Q: The target is a bacterial endonuclease, and the binder is an antibody Fv.

Target sequence: MNWQVYIILCSDNSLYTGISTDPERRMAQHLAGTGAKYFRGRTPLRLVYLESGHDRGSAGRREAQIKRLPLTAKRQLIAAAKFPAPQF

Starting design: VH: QVQLVQSGAEVKKPGASVKVSCKGSGYTSTDVFIHWVRQAPGQRLEWIGEIATNPIYTRYNQKFKGRVTLTVDISASTAYMELSSLRSEDTAVYYCARQDIILGEEEIWGQGTLVTVSS VL: DVVMTQSPLSLPVTPGEPASISCRSSQSLLNEDGNTQLNWYLQKPGQSPQLLIYGVSDRASGVPDRFSGSGSGTDFTLKISRVEAEDVGVYYCMQRSHGPPTFGQGTKVEIK

Co-folded model of the target and the binder:
């Protein structure tokens, strides 16, 4: 139960969904170019969503479910989770 | 409620630079991209680049790389676009647009700034 | 760069009737994240562009439900179920799925 589903805001204003036991370390791998191919030509800017309490199987199913959502529904999911946004 | 107000029209000579400002007000979130787009007379819209505000990150259209610089002054809620080595082909209306990806589907555009490059 | 091609480029309409604008991309806009970043904008006479549709089919805040977007891959459509006088202007599609964001040529909608 140490798997998390995460969403990253990308440099092209896209939203990338993934799973990891350590989303911060995984994001560092994406930034360093040793992560997903999606980040060839896109920079991961920050984590905007975390959903804990998963095993690998349930995280994978949830990841697939989120990837199928339209952008509006993904934004609503992020807003409802109230993941803190930095302030100017 | 959210507004973007751009600096006034400018007339420049070839080879000069221009710096257009885009001041925002009424923000409820600071997680935004500021896009810059231009429209030359009779032409389609053309994306120049964008700046994210958290973290600060810039992305430029390769067509303008080396001539455009995007910056933001967070404390003044103002974004800037500076275009150097101006040519007559740079005559256009320049727009800024704010996109708040986290809090909704809003995209707010400034009123536009006419930049005229003439000898 | 992805080339966006709109048709028609000029669309005279009668108020109360439907209108449809096509937008085609030079390559598929489907991303590995499962989303397609295809937007529609309206530039009314003398005004800045305004966002109508994002993500192919999602209406922007305050946009009436007579506007709808659809499509996938390389073919996209904006529909206006009943055109109103305030809908006149130039409509643009824009992709931001690949490379720099690029716009279509525009479709001028006017009352005939």
């Amino acid at each position: 139960m140490n798997w998390q589903v995460y969403i990253i805001l990308c440099s092209d204003n896209s939203l990338y969904t993934g799973i990891s036991t350590d989303p911060e370390r995984r994001m560092a791998q994406h930034l360093a170019g040793t992560g997903a191919k999606y980040f060839r030509g896109r920079t991961p800017l920050r984590l905007v969503y975390l959903e804990s309490g998963h095993d690998r199987g349930s995280a994978g199913r949830r990841e697939a479910q989120i990837k199928r959502l339209p952008l509006t529904a993904k934004r609503q999911l992020i807003a409802a989770a109230k993941f803190p946004a930095p302030q100017f | 409620q959210v507004q973007l107000v751009q600096s006034g029209a400018e007339v420049k000579k070839p080879g000069a630079s221009v710096k257009v400002s885009c001041k925002g007000s009424g923000y409820t979130s600071t997680d935004v991209f500021i896009h810059w787009v231009r429209q030359a007379p009779g032409q389609r819209l053309e994306w120049i680049g964008e700046i994210a505000t958290n973290p600060i990150y810039t992305r430029y259209n390769q067509k303008f790389k080396g001539r455009v610089t995007l910056t933001v002054d967070i404390s003044a809620s103002t974004a800037y676009m500076e275009l150097s080595s101006l040519r007559s082909e740079d005559t256009a209306v320049y727009y800024c647009a704010r996109q708040d990806i986290i809090l909704g589907e809003e995209e707010i555009w400034g009123q536009g700034t006419l930049v005229t490059v003439s000898s | 760069d992805v080339v966006m091609t709109q048709s028609p480029l000029s669309l005279p309409v009668t108020p109360g009737e439907p209108a449809s604008i096509s937008c085609r991309s030079s390559q598929s806009l489907l991303n590995e994240d499962g989303n397609t970043q295809l937007n529609w904008y309206l530039q009314k006479p003398g005004q800045s562009p305004q966002l109508l549709i994002y993500g192919v089919s999602d209406r922007a805040s305050g946009v009436p439900d007579r506007f709808s977007g659809s499509g996938s891959g390389t073919d996209f459509t904006l529909k206006i179920s009943r055109v109103e006088a305030e809908d006149v202007g130039v409509y643009y599609c824009m992709q931001r799925s690949h490379g720099p964001p690029t716009f279509g040529q525009g479709t001028k909608v006017e009352i005939k």

What does the site look like?

A: It combines strands bearing L9, N13, L45 and R46, loops bearing S11 and Y38, and a helical region with the basic residues K67, K74 and R75. The structures are models, and every effect on binding is predicted from them, not measured. Binder residues carry a VH or VL label, unlabelled ones belong to the target, and numbering is sequential along each chain.

Q: What happens in the first round, with VL N35->D?

A: This CDR-L1 asparagine only grazes L71 and K74. The mutant ranks better and becomes the incumbent, the design on which further mutations are made. Aspartate rests against both residues and forms a salt bridge with K74, while VL D33 gains hydrogen bonds to T17. Pairing with the lysine's charge probably helps seat the loop.

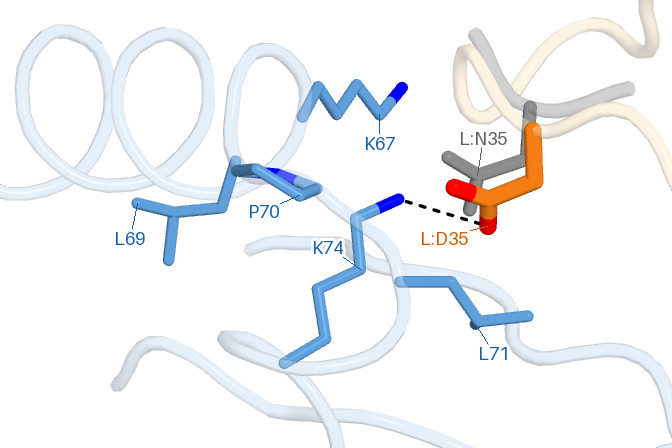
VL N35->D is shown near L71 and K74, with the old side chain gray, the new one orange and target residues blue. In every panel, a dashed line is a polar contact in that particular model; the description keeps to bonds found in a majority of the models.

Q: And VL D33->E, in the same loop?

A: The aspartate lies against L15, Y16, T17 and K67, hydrogen-bonds to T17 and pairs with K74. Predicted affinity rises, so the mutation is kept. Glutamate makes its salt bridge with K67 instead and touches Y16 and Y38, retaining hydrogen bonds to the T17 backbone and K74. Its extra length may let the loop's acids each serve a different lysine.

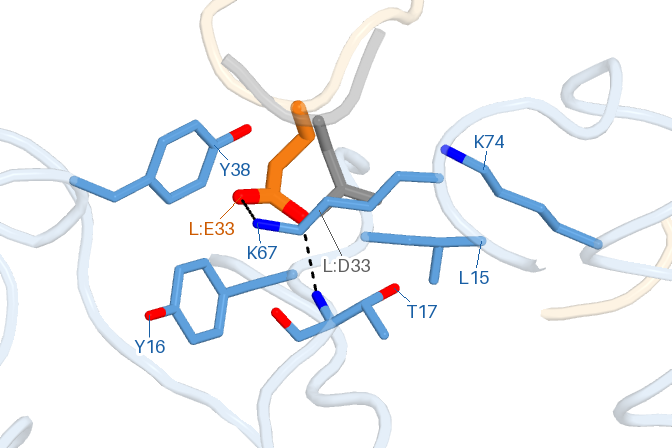
VL D33->E is shown with Y16, T17, Y38, K67 and K74.

Q: How does VL N31->Y + VL D58->F fare?

A: VL N31 in CDR-L1 skims S14 and Y38, and VL D58 in CDR-L2 hydrogen-bonds to T72. The pair ranks worse and is dropped. The tyrosine meets Y38 and R42 and the phenylalanine meets P70, but VL E33 loses its hold on Y16 and T17. That disturbance may outweigh the new contacts, though neither mutation can be blamed alone.

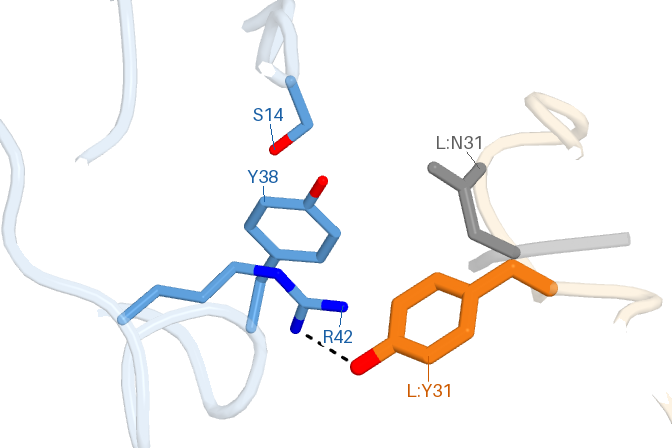
VL N31->Y appears beside S14, Y38 and R42.

Q: What about VH E50->Y + VL E33->H?

A: VH E50 in CDR-H2 hardly reaches S11 and N13, whereas VL E33 holds K67 and the T17 backbone. This variant ranks lower than the incumbent. The tyrosine bonds to the S11 backbone, but histidine engages only Y38, and the bridge from VL D35 to K74 also goes. Losing both lysine pairings is a plausible cause, although the mutations are not separated.

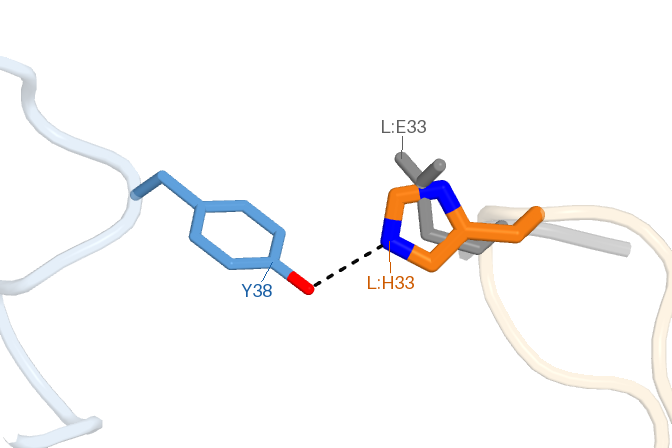
VL E33->H is shown by Y38, with the old binder laid onto the new pose.

Q: What does VH F33->Q do?

A: This CDR-H1 phenylalanine sits against N13 and L45. Predicted affinity falls. Glutamine leaves L45 and only brushes N13, suggesting that a flexible polar chain is a poor substitute for the ring's broad surface.

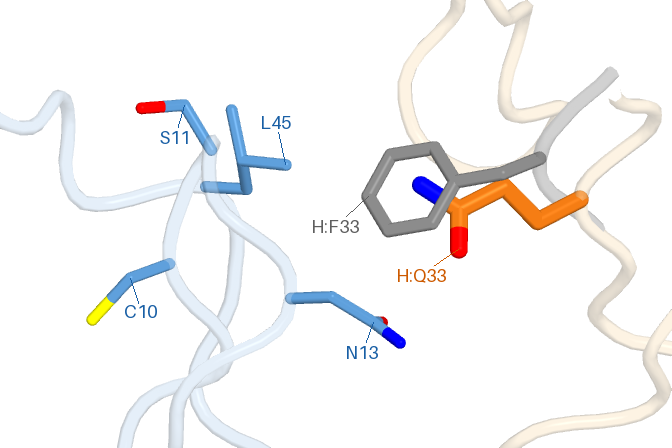
VH F33->Q is drawn with C10, S11, N13 and L45.

Q: And VH N54->E?

A: The backbone of this CDR-H2 asparagine hydrogen-bonds to R46. With glutamate, the design ranks worse. The bond disappears and no salt bridge replaces it, so the local geometry seems to matter more than offering the arginine an opposite charge.

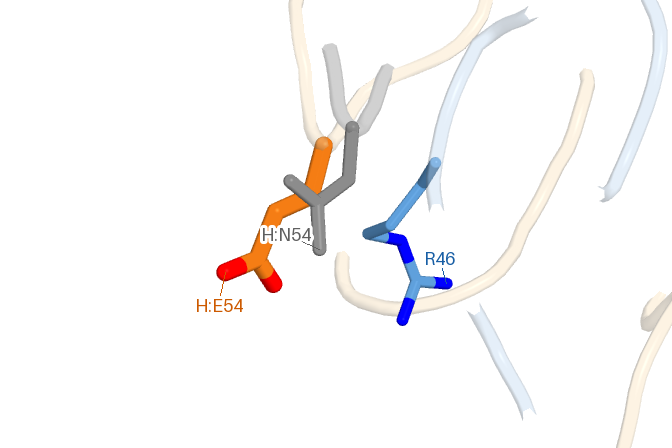
VH N54->E is shown next to R46.

Q: What comes of VH I101->A?

A: In the incumbent, this CDR-H3 isoleucine leans on L9. The mutant ranks far better and takes over. The alanine's backbone hydrogen-bonds to N13 and R75, the VH I102 backbone also bonds to R75, and VH L103 settles against that arginine. Removing a bulky branched side chain probably lets the loop's main chain fit the target more closely.

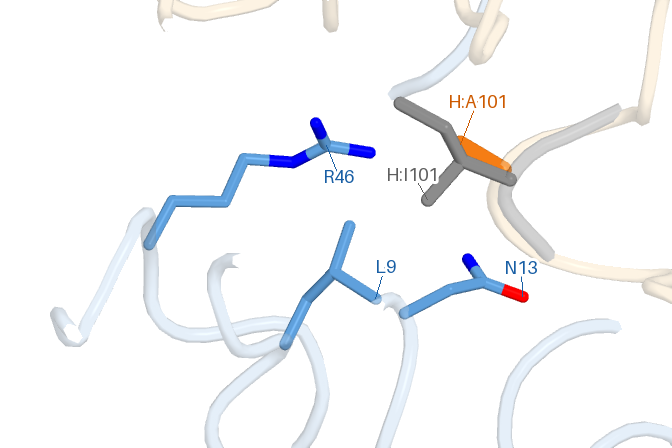
VH I101->A appears with L9, N13 and R46.

Q: How about VH F33->N?

A: The ring now touches L9, S11, N13 and L45. Predicted affinity falls sharply. Asparagine makes a hydrogen bond to N13 but gives up the packing, and VH A101 loses its own bond to N13. A small polar group apparently cannot make up for the lost coverage.

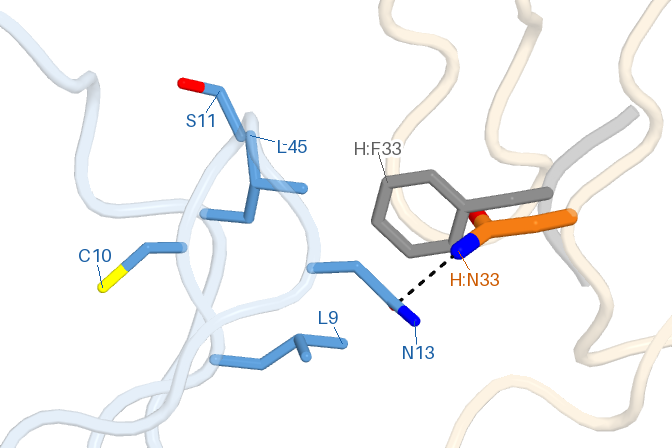
VH F33->N is shown among L9, S11, N13 and L45.

Q: What is the result of VH T28->L + VH R59->Y?

A: VH T28 in CDR-H1 has no lasting contact with the target, while VH R59 in CDR-H2 lies against D12. Together the mutations rank lower. Neither new residue engages the target consistently, and VL Y54 loses L71 and R75. Removing a positive charge beside D12 could be the cost, but this round does not isolate it.

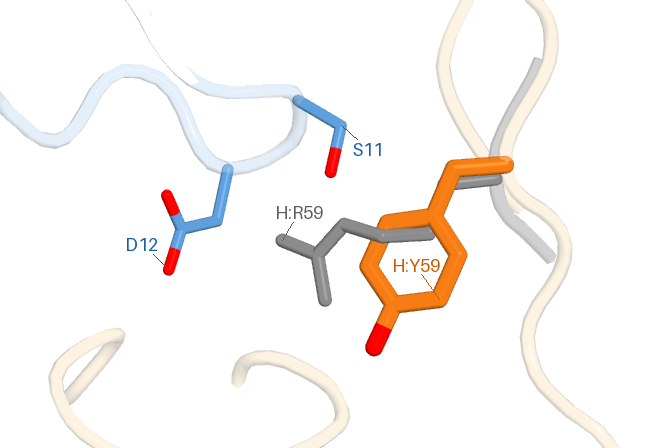
VH R59->Y is drawn near S11 and D12.

Q: And VH Y57->N?

A: This CDR-H2 tyrosine covers S11, T43 and L45 and hydrogen-bonds to T43. The ranking is about the same, and the incumbent stays. Asparagine keeps only the L45 contact, so the contacts do not explain why so little changes.

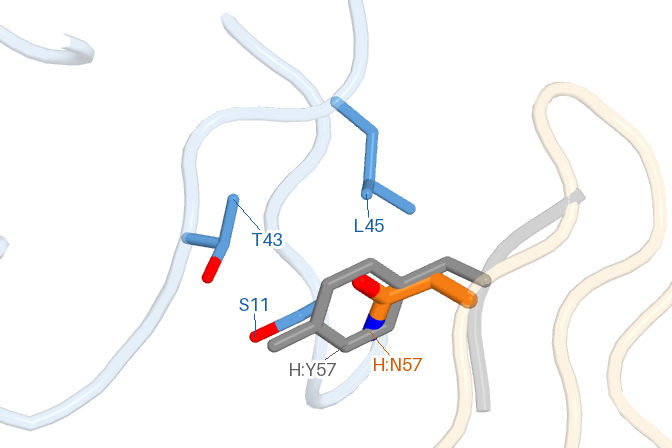
VH Y57->N appears alongside S11, T43 and L45.

Q: Where does VH N54->D land?

A: The asparagine now rests on R46 as well as bonding to it through the backbone. Aspartate ranks worse, even though it keeps both interactions, adds a salt bridge to R46 and touches P86. Elsewhere, VH A101 loses its bond to N13 and VH L103 leaves R75. Those losses may offset the gain, but the local contacts offer no explanation.

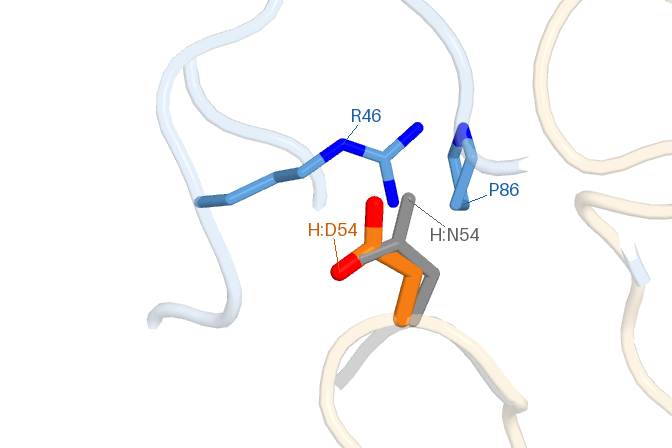
VH N54->D is shown with R46 and P86.

Q: What happens with VH F33->M?

A: The phenylalanine spans L9, S11, N13 and L45. The mutant ranks far lower. Methionine touches only N13, and hydrogen bonds from VH Q99 and VH A101 to the target vanish. Hydrophobicity alone seems insufficient, and the flat ring may also help position CDR-H3.

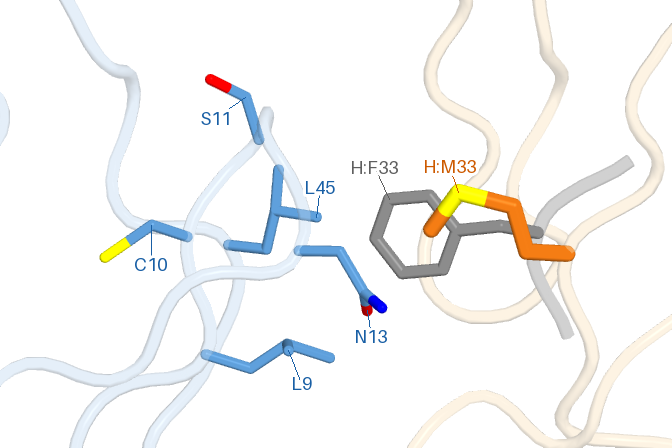
VH F33->M is drawn amid L9, S11, N13 and L45.

Q: And VH D31->A?

A: This CDR-H1 aspartate forms a salt bridge with R46. Without it, predicted affinity falls steeply. Alanine makes only glancing contact with L9 and R46, and VH N54 no longer rests against the arginine. The charge pair probably anchors this part of the interface.

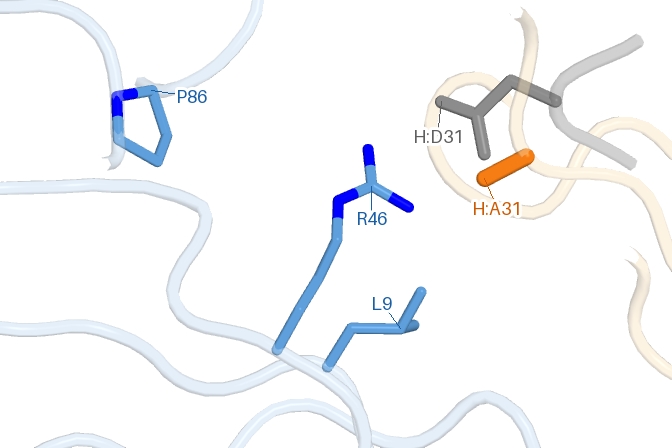
VH D31->A appears near L9, R46 and P86.

Q: How does VH F33->L + VL E33->D compare?

A: The VH ring covers the patch around N13 and L45, and the VL glutamate pairs with K67. The combination ranks far worse. Leucine retains only N13, while aspartate bonds to T17 and switches the salt bridge back to K74. Both may contribute, since earlier rounds favor phenylalanine and glutamate at these positions, but their shares are unknown.

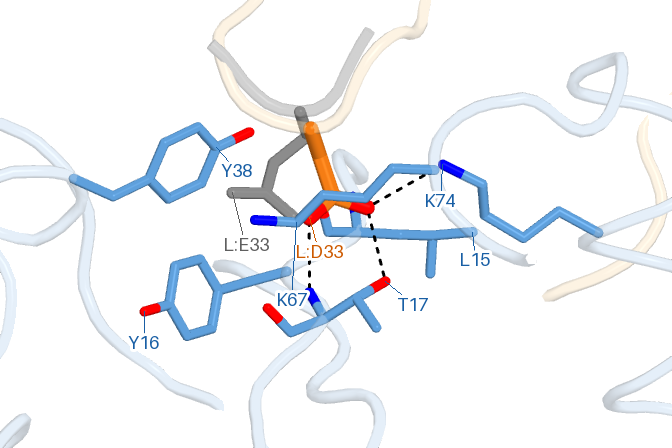
VL E33->D is shown with L15, Y16, T17, K67 and K74.

Q: What about VL E33->W?

A: Besides pairing with K67, the glutamate touches Y16 and Y38 and has hydrogen bonds to T17 and K74. Tryptophan ranks far lower. It still lies against both tyrosines but makes none of the polar interactions, which suggests that those are what this position mainly supplies.

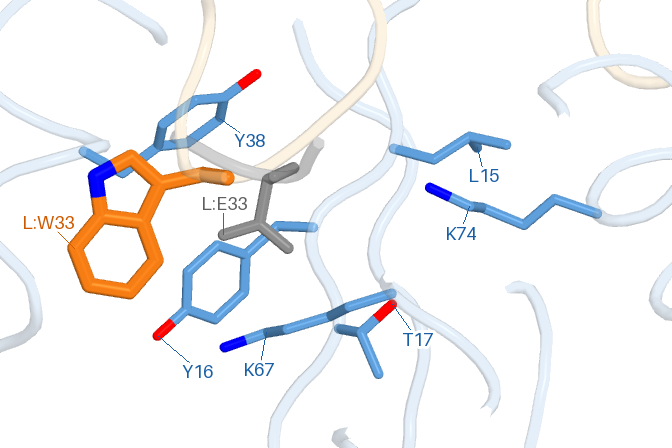
VL E33->W is drawn beside Y16, T17, Y38, K67 and K74.

Q: What does VL Y54->L do?

A: This framework tyrosine contacts L71 and R75 and hydrogen-bonds to the latter. Predicted affinity falls with leucine, which just skirts T72, and VH L103 also loses R75. The shorter, nonpolar side chain probably lacks the reach to engage this helix.

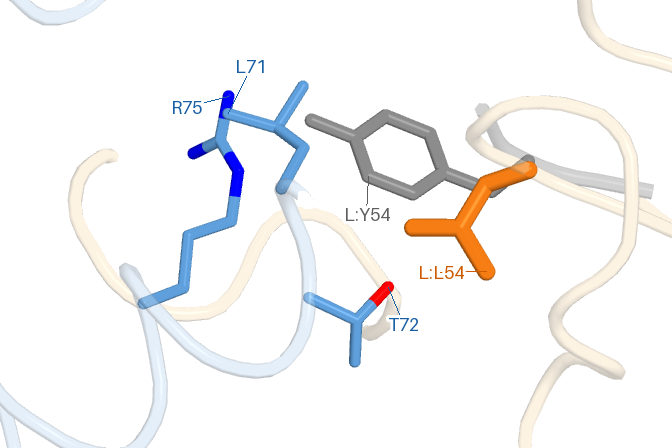
VL Y54->L appears with L71, T72 and R75.

Q: And VH A52->T + VL D58->T?

A: VH A52 in CDR-H2 is at the edge of contact with L45, and VL D58 touches and hydrogen-bonds to T72. The pair ranks higher and becomes the incumbent. Each threonine only grazes the same target neighbour, but VL N31 and VL E32 gain contact with Y38, and VL Q37 bonds to the D12 backbone. Some contacts go, including the bond from VH A101 to R75. A small shift in the overall fit may be responsible, and neither mutation can take the credit alone.

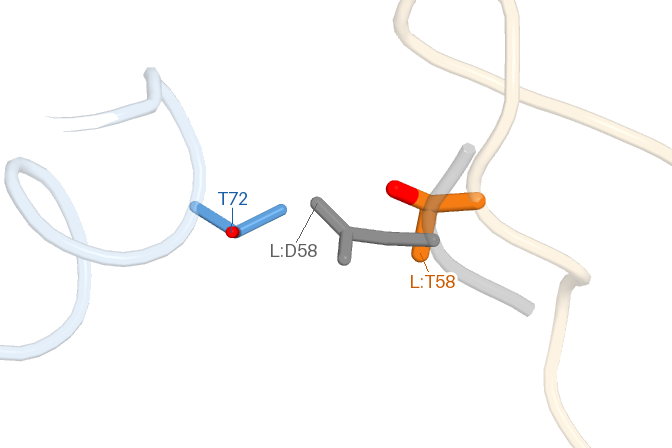
VL D58->T is shown next to T72.

Q: Which design ranks highest overall?

A: It is the one carrying VH A52->T + VH I101->A + VL D33->E + VL N35->D + VL D58->T. It ranks far better than the start, and its interface is predicted with confidence, though whether it really binds is unknown.

Its sequence: VH: QVQLVQSGAEVKKPGASVKVSCKGSGYTSTDVFIHWVRQAPGQRLEWIGEITTNPIYTRYNQKFKGRVTLTVDISASTAYMELSSLRSEDTAVYYCARQDAILGEEEIWGQGTLVTVSS VL: DVVMTQSPLSLPVTPGEPASISCRSSQSLLNEEGDTQLNWYLQKPGQSPQLLIYGVSTRASGVPDRFSGSGSGTDFTLKISRVEAEDVGVYYCMQRSHGPPTFGQGTKVEIK

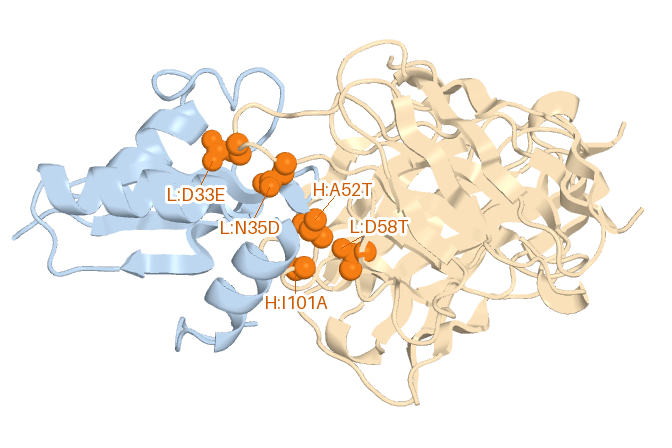
The whole final complex shows the target in pale blue and the binder in pale orange, with side chains that differ from the start as orange spheres.

Q: So what does this target want from a binder?

A: The predictions favor well-placed acids facing its basic residues: aspartate at VH 31 for R46, aspartate at VL 35 for K74, and the longer glutamate at VL 33 for K67 and the T17 backbone. They favor phenylalanine at VH 33, across L9, S11, N13 and L45, and tyrosine over leucine at VL 54 beside the helix. At VH 101 they prefer a small alanine, with the CDR-H3 backbone bonding to N13 and R75. Threonines at VH 52 and VL 58 are supported only as a pair, and VH 57 tolerates asparagine in place of tyrosine.

They argue against polar or aliphatic replacements for the VH 33 ring, against removing the VH 31 acid, and against trading the VL 33 acid for aromatic bulk. Extra negative charge is not favored everywhere: at VH 54, neutral asparagine ranks higher than either acid, even one that forms a modelled salt bridge with R46.